# Minibinder variants against a SnoaL-like domain-containing protein

Target, a SnoaL-like domain-containing protein: MIFVTALSADSLVARLFRIVDDRSWGELATVFGEHAVYERPGYEPLEGIDRIRHFYMHERIIAPGSVHVVEHVTSGLEAAACWGRLQGTALDGKPLDEQFADTYVIKGGRISRRKTFFYRPAI

Starting binder: DEEEEIELSLDDLDKLGIIIIKLLKYAEEQEKKDPDIEVPIMLTLDYVDGKVKVKMIVKRKPKR

The predicted pose of the binder on its target:
């Protein structure tokens, strides 16, 4: 018998930022649902895992080596929120140290909606 | 210390994101005015009857 267990909301958020910071784009589907919507400043809603992957691979202006320092995560069964700092470098070489907050709707053990709020609307 | 509780549907989580950013801005303003303090923010979520109960605690304490 094979047991399939969903990640807790805290583990899901931690995995998301590990994937993003490590740029492991092939693993995005382990945290985002197939029809997930990712909303962030500067873009129309990114609908579906293929659109989200395309954003990370080709459109994101944050350079390799940048990391999310997550300061607080809180979760319930179908919702989570976090905040922290994105620290690193933009693709143009300028330093980044930006506070952010995320909210999440979780269904079936995966993110069905993610929305990012920046302290400053810069990236 | 201030403590507030609100109730949101899953469709209204945008309000939570906005509140978090406002609290982060408030904390930064307070810390700039008094460099000897920290203003930690604590936030917890409970999911009850299809609603998200959000409890927020904002404290002001000396920096170590």
């Amino acid at each position: 018998m094979i047991f399939v267990t969903a990640l807790s909301a805290d583990s899901l958020v931690a995995r998301l930022f590990r994937i993003v910071d490590d740029r492991s784009w092939g693993e995005l589907a382990t945290v985002f649902g197939e029809h997930a919507v990712y909303e962030r400043p500067g873009y129309e809603p990114l609908e579906g895992i293929d659109r989200i992957r395309h954003f990370y691979m080709h459109e994101r202006i944050i350079a390799p080596g940048s990391v999310h320092v997550v300061e607080h995560v809180t979760s319930g069964l179908e919702a989570a929120a976090c905040w922290g700092r994105l620290q690193g470098t933009a693709l143009d070489g300028k330093p980044l140290d930006e506070q952010f907050a995320d909210t999440y709707v979780i269904k079936g053990g995966r993110i069905s909606r993610r929305k990012t709020f920046f302290y400053r609307p810069a990236i | 210390d201030e403590e507030e509780e609100i109730e949101l549907s899953l469709d209204d989580l945008d309000k939570l994101g906005i509140i978090i950013i406002k609290l982060l801005k408030y904390a930064e303003e307070q810390e700039k005015k008094d460099p000897d303090i920290e203003v930690p923010i604590m936030l917890t979520l409970d999911y009850v009857d299809g609603k998200v109960k959000v409890k927020m605690i904002v404290k002001r304490k000396p920096k170590r």

All structures and binding effects here were predicted by computation, and none was measured in the lab.

## The binder's helix and second strand

The first variant, L10H, replaced a leucine in the binder's helix that rested against target Glu78. The predicted consequence was weaker binding. His10 touched target Val105 instead, and a polar ring probably suited that spot less well than leucine.

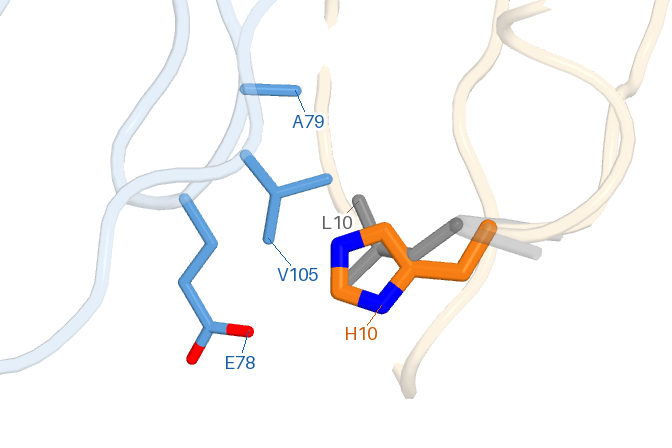
L10H, with the old side chain in gray, the new one in orange, and target Glu78, Ala79 and Val105 in blue. Each close-up shows one of several predicted models, with close polar atoms joined by dashes; the text goes by what most predictions agree on, which may be fewer bonds.

L43I altered the binder's second strand, where Leu43 made backbone hydrogen bonds to target His72 and Thr74 and lay against Thr74 and Trp83. The modeled complex suggested tighter binding. Ile43 kept those contacts, and binder Leu13 gained one with target Thr103. Beta-branched residues favor strands, which may explain the benefit. This variant became the parent sequence for further replacements.

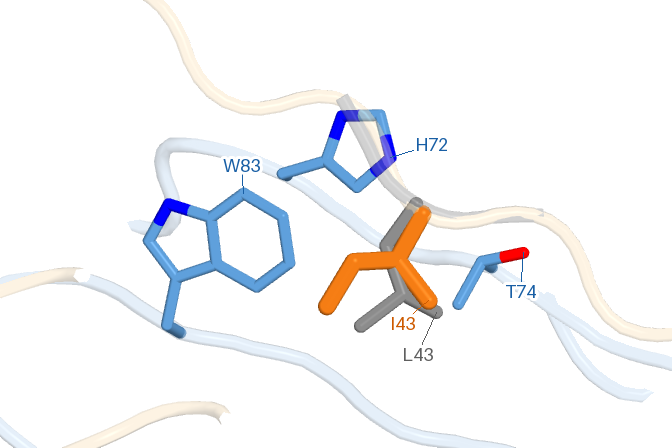
L43I beside target His72, Thr74 and Trp83.

L45H replaced a strand leucine that hydrogen-bonded through its backbone to target Thr74 and touched Thr74, Ser75, Ala79 and Ala80. Swapped into the parent sequence, it impaired predicted binding. His45 retained only the Ser75 contact, suggesting that a flat, polar ring fitted poorly beside the target's alanines.

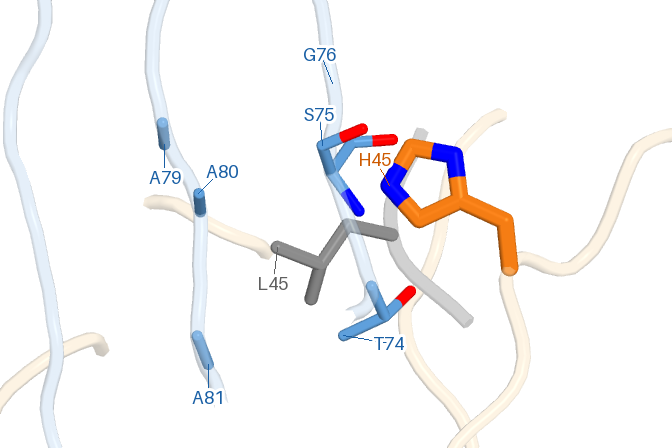
L45H with target Thr74, Ser75, Ala79 and Ala80.

I18V shortened a helix residue that leaned on target Phe117. It was worth a look, because predicted binding hardly moved. Valine still reached Phe117, so the extra carbon seemed dispensable, but the parent sequence kept Ile18.

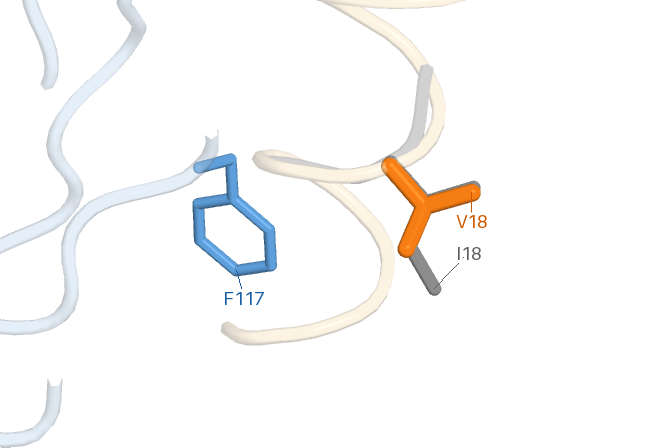
I18V next to target Phe117.

## Around target Thr103 and Thr74

L16F put an aromatic ring where binder Leu16 met target Thr103. The result was much weaker predicted binding. Phe16 touched target Ala81 instead, and farther along the helix, binder Glu28 lost its hydrogen bond to target Tyr119. The ring may have changed how the helix sat.

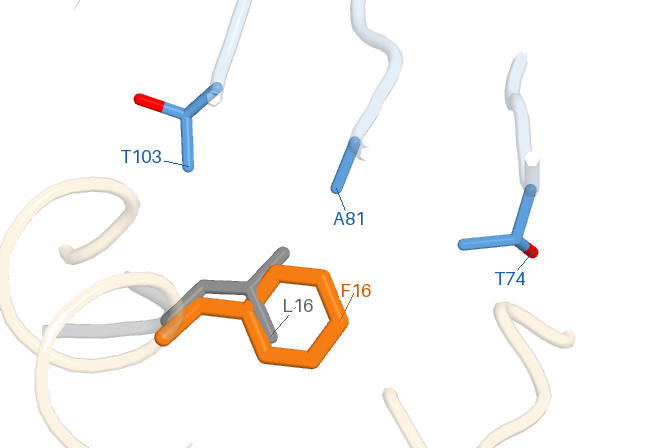
L16F with target Thr74, Ala81 and Thr103.

G17R replaced a binder glycine that only grazed target Ala101, Thr103 and Phe117. Modeling suggested far looser binding than for the parent sequence. No reliable bound arrangement emerged, so the new contacts were unknown. There was probably no room for arginine where the helix passed so close to the target's sheet.

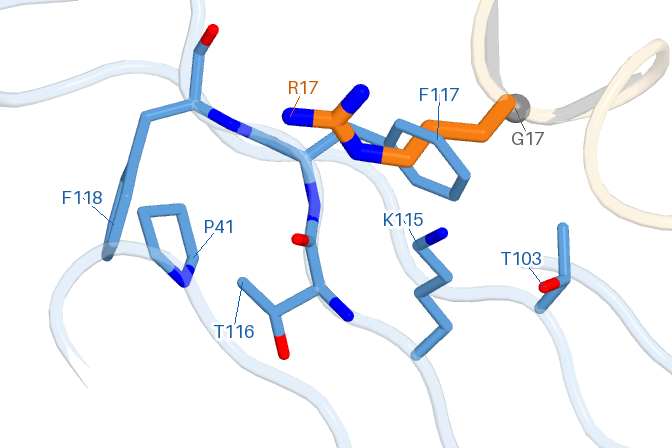
G17R laid onto the parent sequence's pose, with target Thr103, Lys115 and Phe117.

L45Y returned to the binder leucine beside target Thr74, Ser75, Ala79 and Ala80. In the parent sequence, this replacement reduced computed binding. Tyr45 kept the backbone hydrogen bond to Thr74 but lay against target Ser75 and Gly76. Like histidine, it gave up both alanines, a likely source of the penalty.

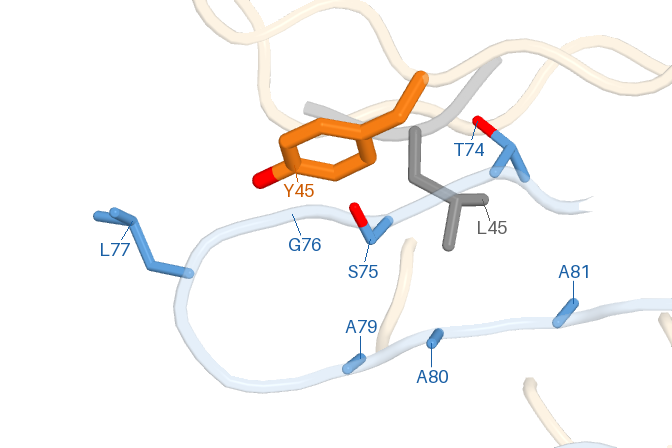
L45Y with target Thr74, Ser75, Gly76, Ala79 and Ala80.

L13Y enlarged a helix residue that contacted target Thr103. Predicted binding fell. Tyr13 kept Thr103, reached target Ala79 and hydrogen-bonded to the backbone of Ala80, but binder Leu10 lost target Val105 and binder Glu28 lost target Tyr119. The local gains apparently came at a greater cost elsewhere on the helix.

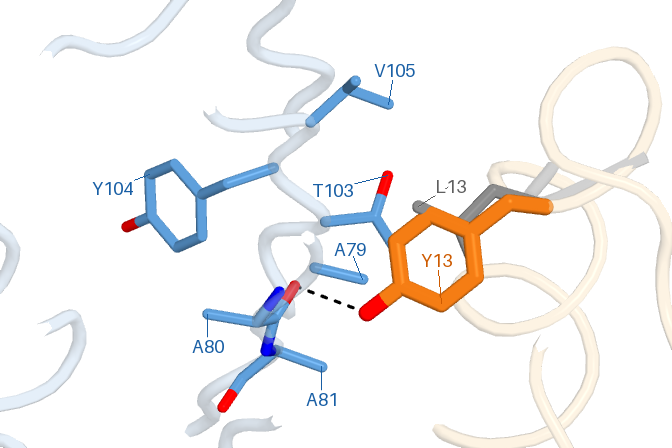
L13Y with target Ala79, Ala80, Thr103 and Val105.

L13I exchanged the same leucine, still against target Thr103, for its isomer. The consequence was essentially unchanged predicted binding. Ile13 held the Thr103 contact, suggesting that this position tolerated different branching more readily than added bulk. Leu13 stayed in the parent sequence.

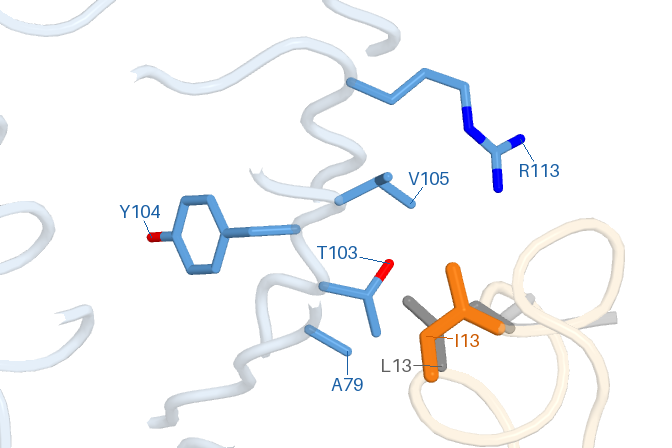
L13I with target Ala79, Thr103 and Val105.

G17T added a modest side chain where the binder's glycine skimmed target Ala101, Thr103 and Phe117. The modeled complex pointed to much looser binding. Thr17 pressed against target Ala101, Asp102, Thr103 and Lys115, while binder Ile21 lost target Phe118 and binder Glu28 lost its hydrogen bond to target Tyr119. Together with G17R, this suggested that a side chain here wedged the helix out of place.

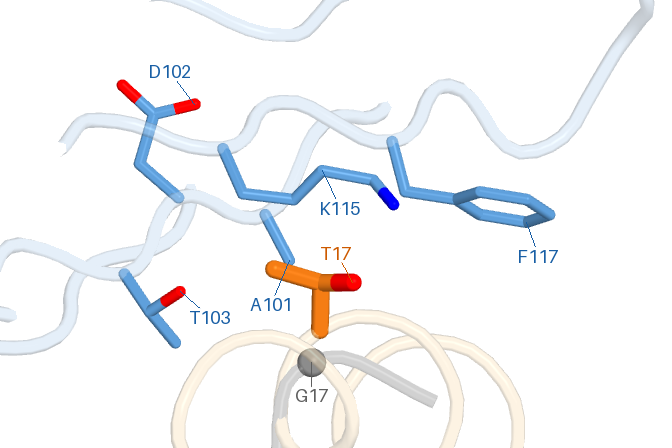
G17T among target Ala101, Asp102, Thr103, Lys115 and Phe117.

L16Y revisited binder Leu16 and its contact with target Thr103. Introduced into the parent sequence, it sharply impaired predicted binding. Like phenylalanine, tyrosine touched target Ala81 instead, and binder Glu28 came away from target Tyr119. The shared ring seemed a likelier cause than the hydroxyl.

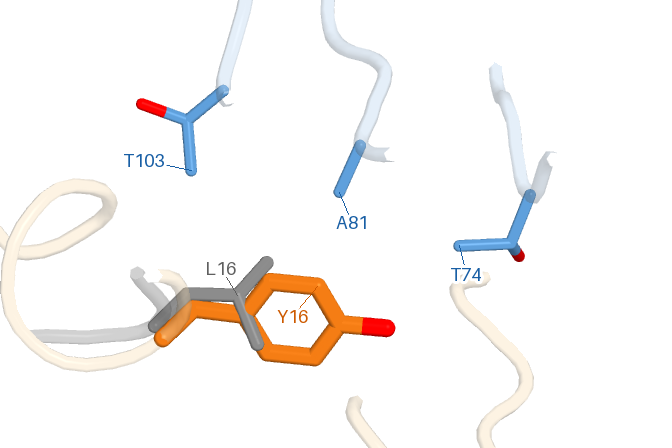
L16Y with target Thr74, Ala81 and Thr103.

L45E placed a charge where binder Leu45 covered target Thr74, Ser75, Ala79 and Ala80. It lowered predicted affinity. The binder shifted, and Glu45 hydrogen-bonded to Thr74 and the backbone of Ser75 but left both alanines. Those bonds probably could not repay the lost nonpolar contact and the cost of stripping water from a carboxylate.

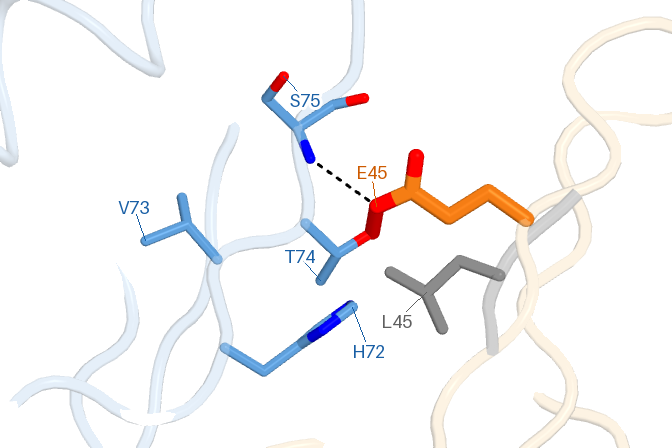
L45E with target His72, Thr74 and Ser75, the old binder laid onto the new pose.

## Target Lys115 and the stretch from Thr74 to Ala80

D14W removed a binder aspartate that formed a salt bridge with target Lys115 and touched both Lys115 and Phe117. The predicted consequence was stronger binding. Trp14 only brushed target Thr103, Lys115 and Phe117. Binder Leu13 gained target Ala79, while binder Leu16 lost Thr103 and binder Ile43 lost its backbone bond to target His72. These contacts did not explain the gain, though the salt bridge appeared expendable. The parent sequence now carried L43I+D14W.

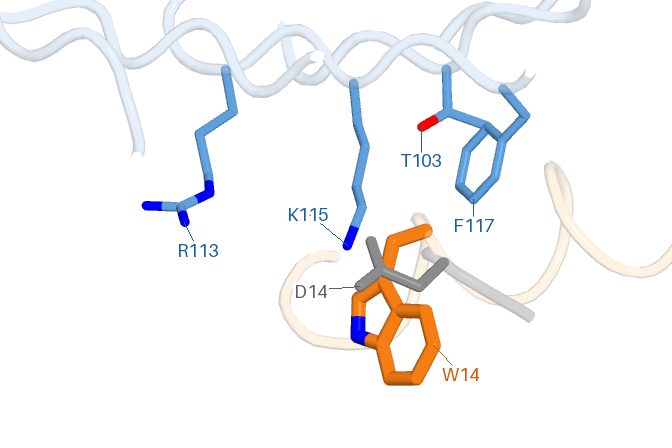
D14W with target Thr103, Arg113, Lys115 and Phe117.

L45H was then tried in this background, where Leu45 still touched target Thr74, Ser75, Ala79 and Ala80. The model suggested far looser binding than for the updated parent sequence. His45 touched Thr74 and Ser75 and hydrogen-bonded to Thr74, but missed the alanines. Binder Ile43 also lost its backbone bond to Thr74, and binder Val52 lost Ala79. Again, a polar contact seemed a poor substitute for leucine's fit.

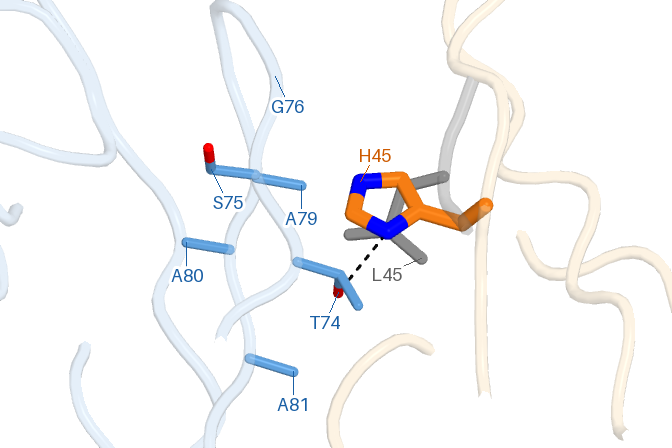
L45H with target Thr74, Ser75, Gly76, Ala79 and Ala80.

Y47M replaced a binder tyrosine that lay against target loop residues Leu77 and Glu78 and hydrogen-bonded to Glu78. Swapped into the parent sequence, it boosted predicted binding. Met47 gave up the hydrogen bond but still touched both residues and added target Gly76. Its flexible side chain may have followed the loop more closely than a rigid ring could. The replacement was carried forward.

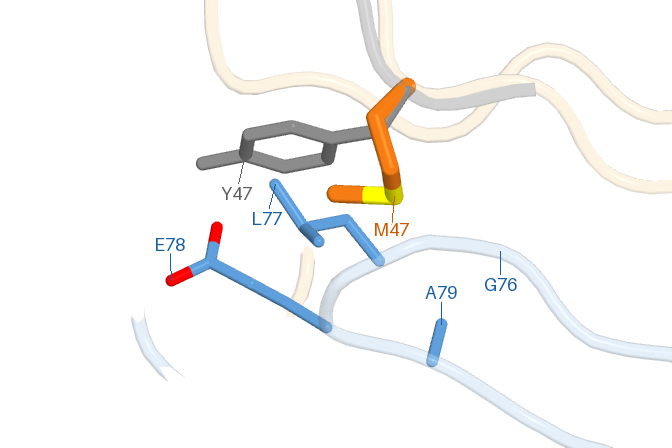
Y47M beside target Gly76, Leu77, Glu78 and Ala79.

## The binder's third strand and a connecting loop

V58I enlarged a residue in the binder's third strand that had no consistent contact with the target. It left predicted binding about where it was. Ile58 found no lasting partner on the target either, which probably explained the result, and the parent sequence kept valine.

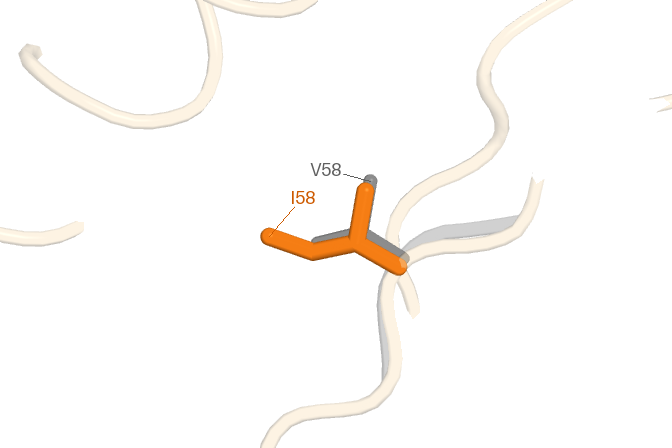
V58I, with no target residue near enough to draw.

D34N neutralized a binder loop residue that also lacked a stable target contact. Predicted binding was essentially preserved. Asn34 likewise did not engage the target, so the charge there seemed to matter little, and the replacement was not kept.

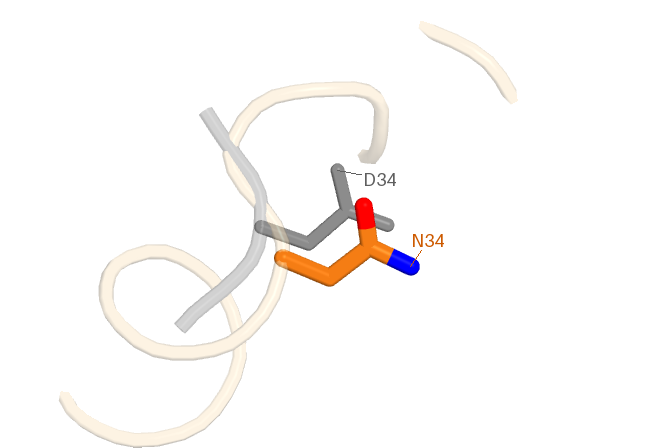
D34N, with no target residue close enough to appear.

## The whole interface

The best design overall carried L43I+D14W+Y47M. It was predicted to bind far better than the starting binder, with a confidently modeled interface.

Final binder: DEEEEIELSLDDLWKLGIIIIKLLKYAEEQEKKDPDIEVPIMITLDMVDGKVKVKMIVKRKPKR

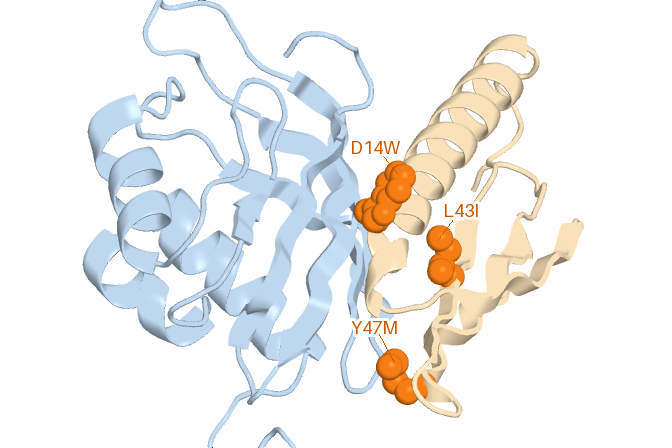
The final complex, with the target in pale blue, the binder in pale orange, and the side chains changed by L43I+D14W+Y47M as orange spheres.

The predictions favored a largely nonpolar binder face built from a helix and a strand. On the helix, Leu10 met target Glu78 and Val105, and Leu13 met target Ala79 and Thr103. Binder Ile18, Ile20, Ile21 and Leu24 together covered target Trp83, Ala101, Phe117 and Tyr119, with binder Lys25 and Glu28 also engaging Tyr119. On the strand, binder Ile41 and Ile43 lay against target Trp83, and Ile43 made a backbone hydrogen bond to target Thr74.

Among the binder residues tried, the models preferred glycine at 17, leucine at 10, 16 and 45, tryptophan at 14, isoleucine at 43 and flexible methionine at 47. Similar aliphatic side chains were interchangeable at 13 and 18. The predictions argued against histidine at 10, aromatic rings at 13 and 16, added bulk at 17, and polar rings or a negative charge at 45, even when a replacement offered a new hydrogen bond.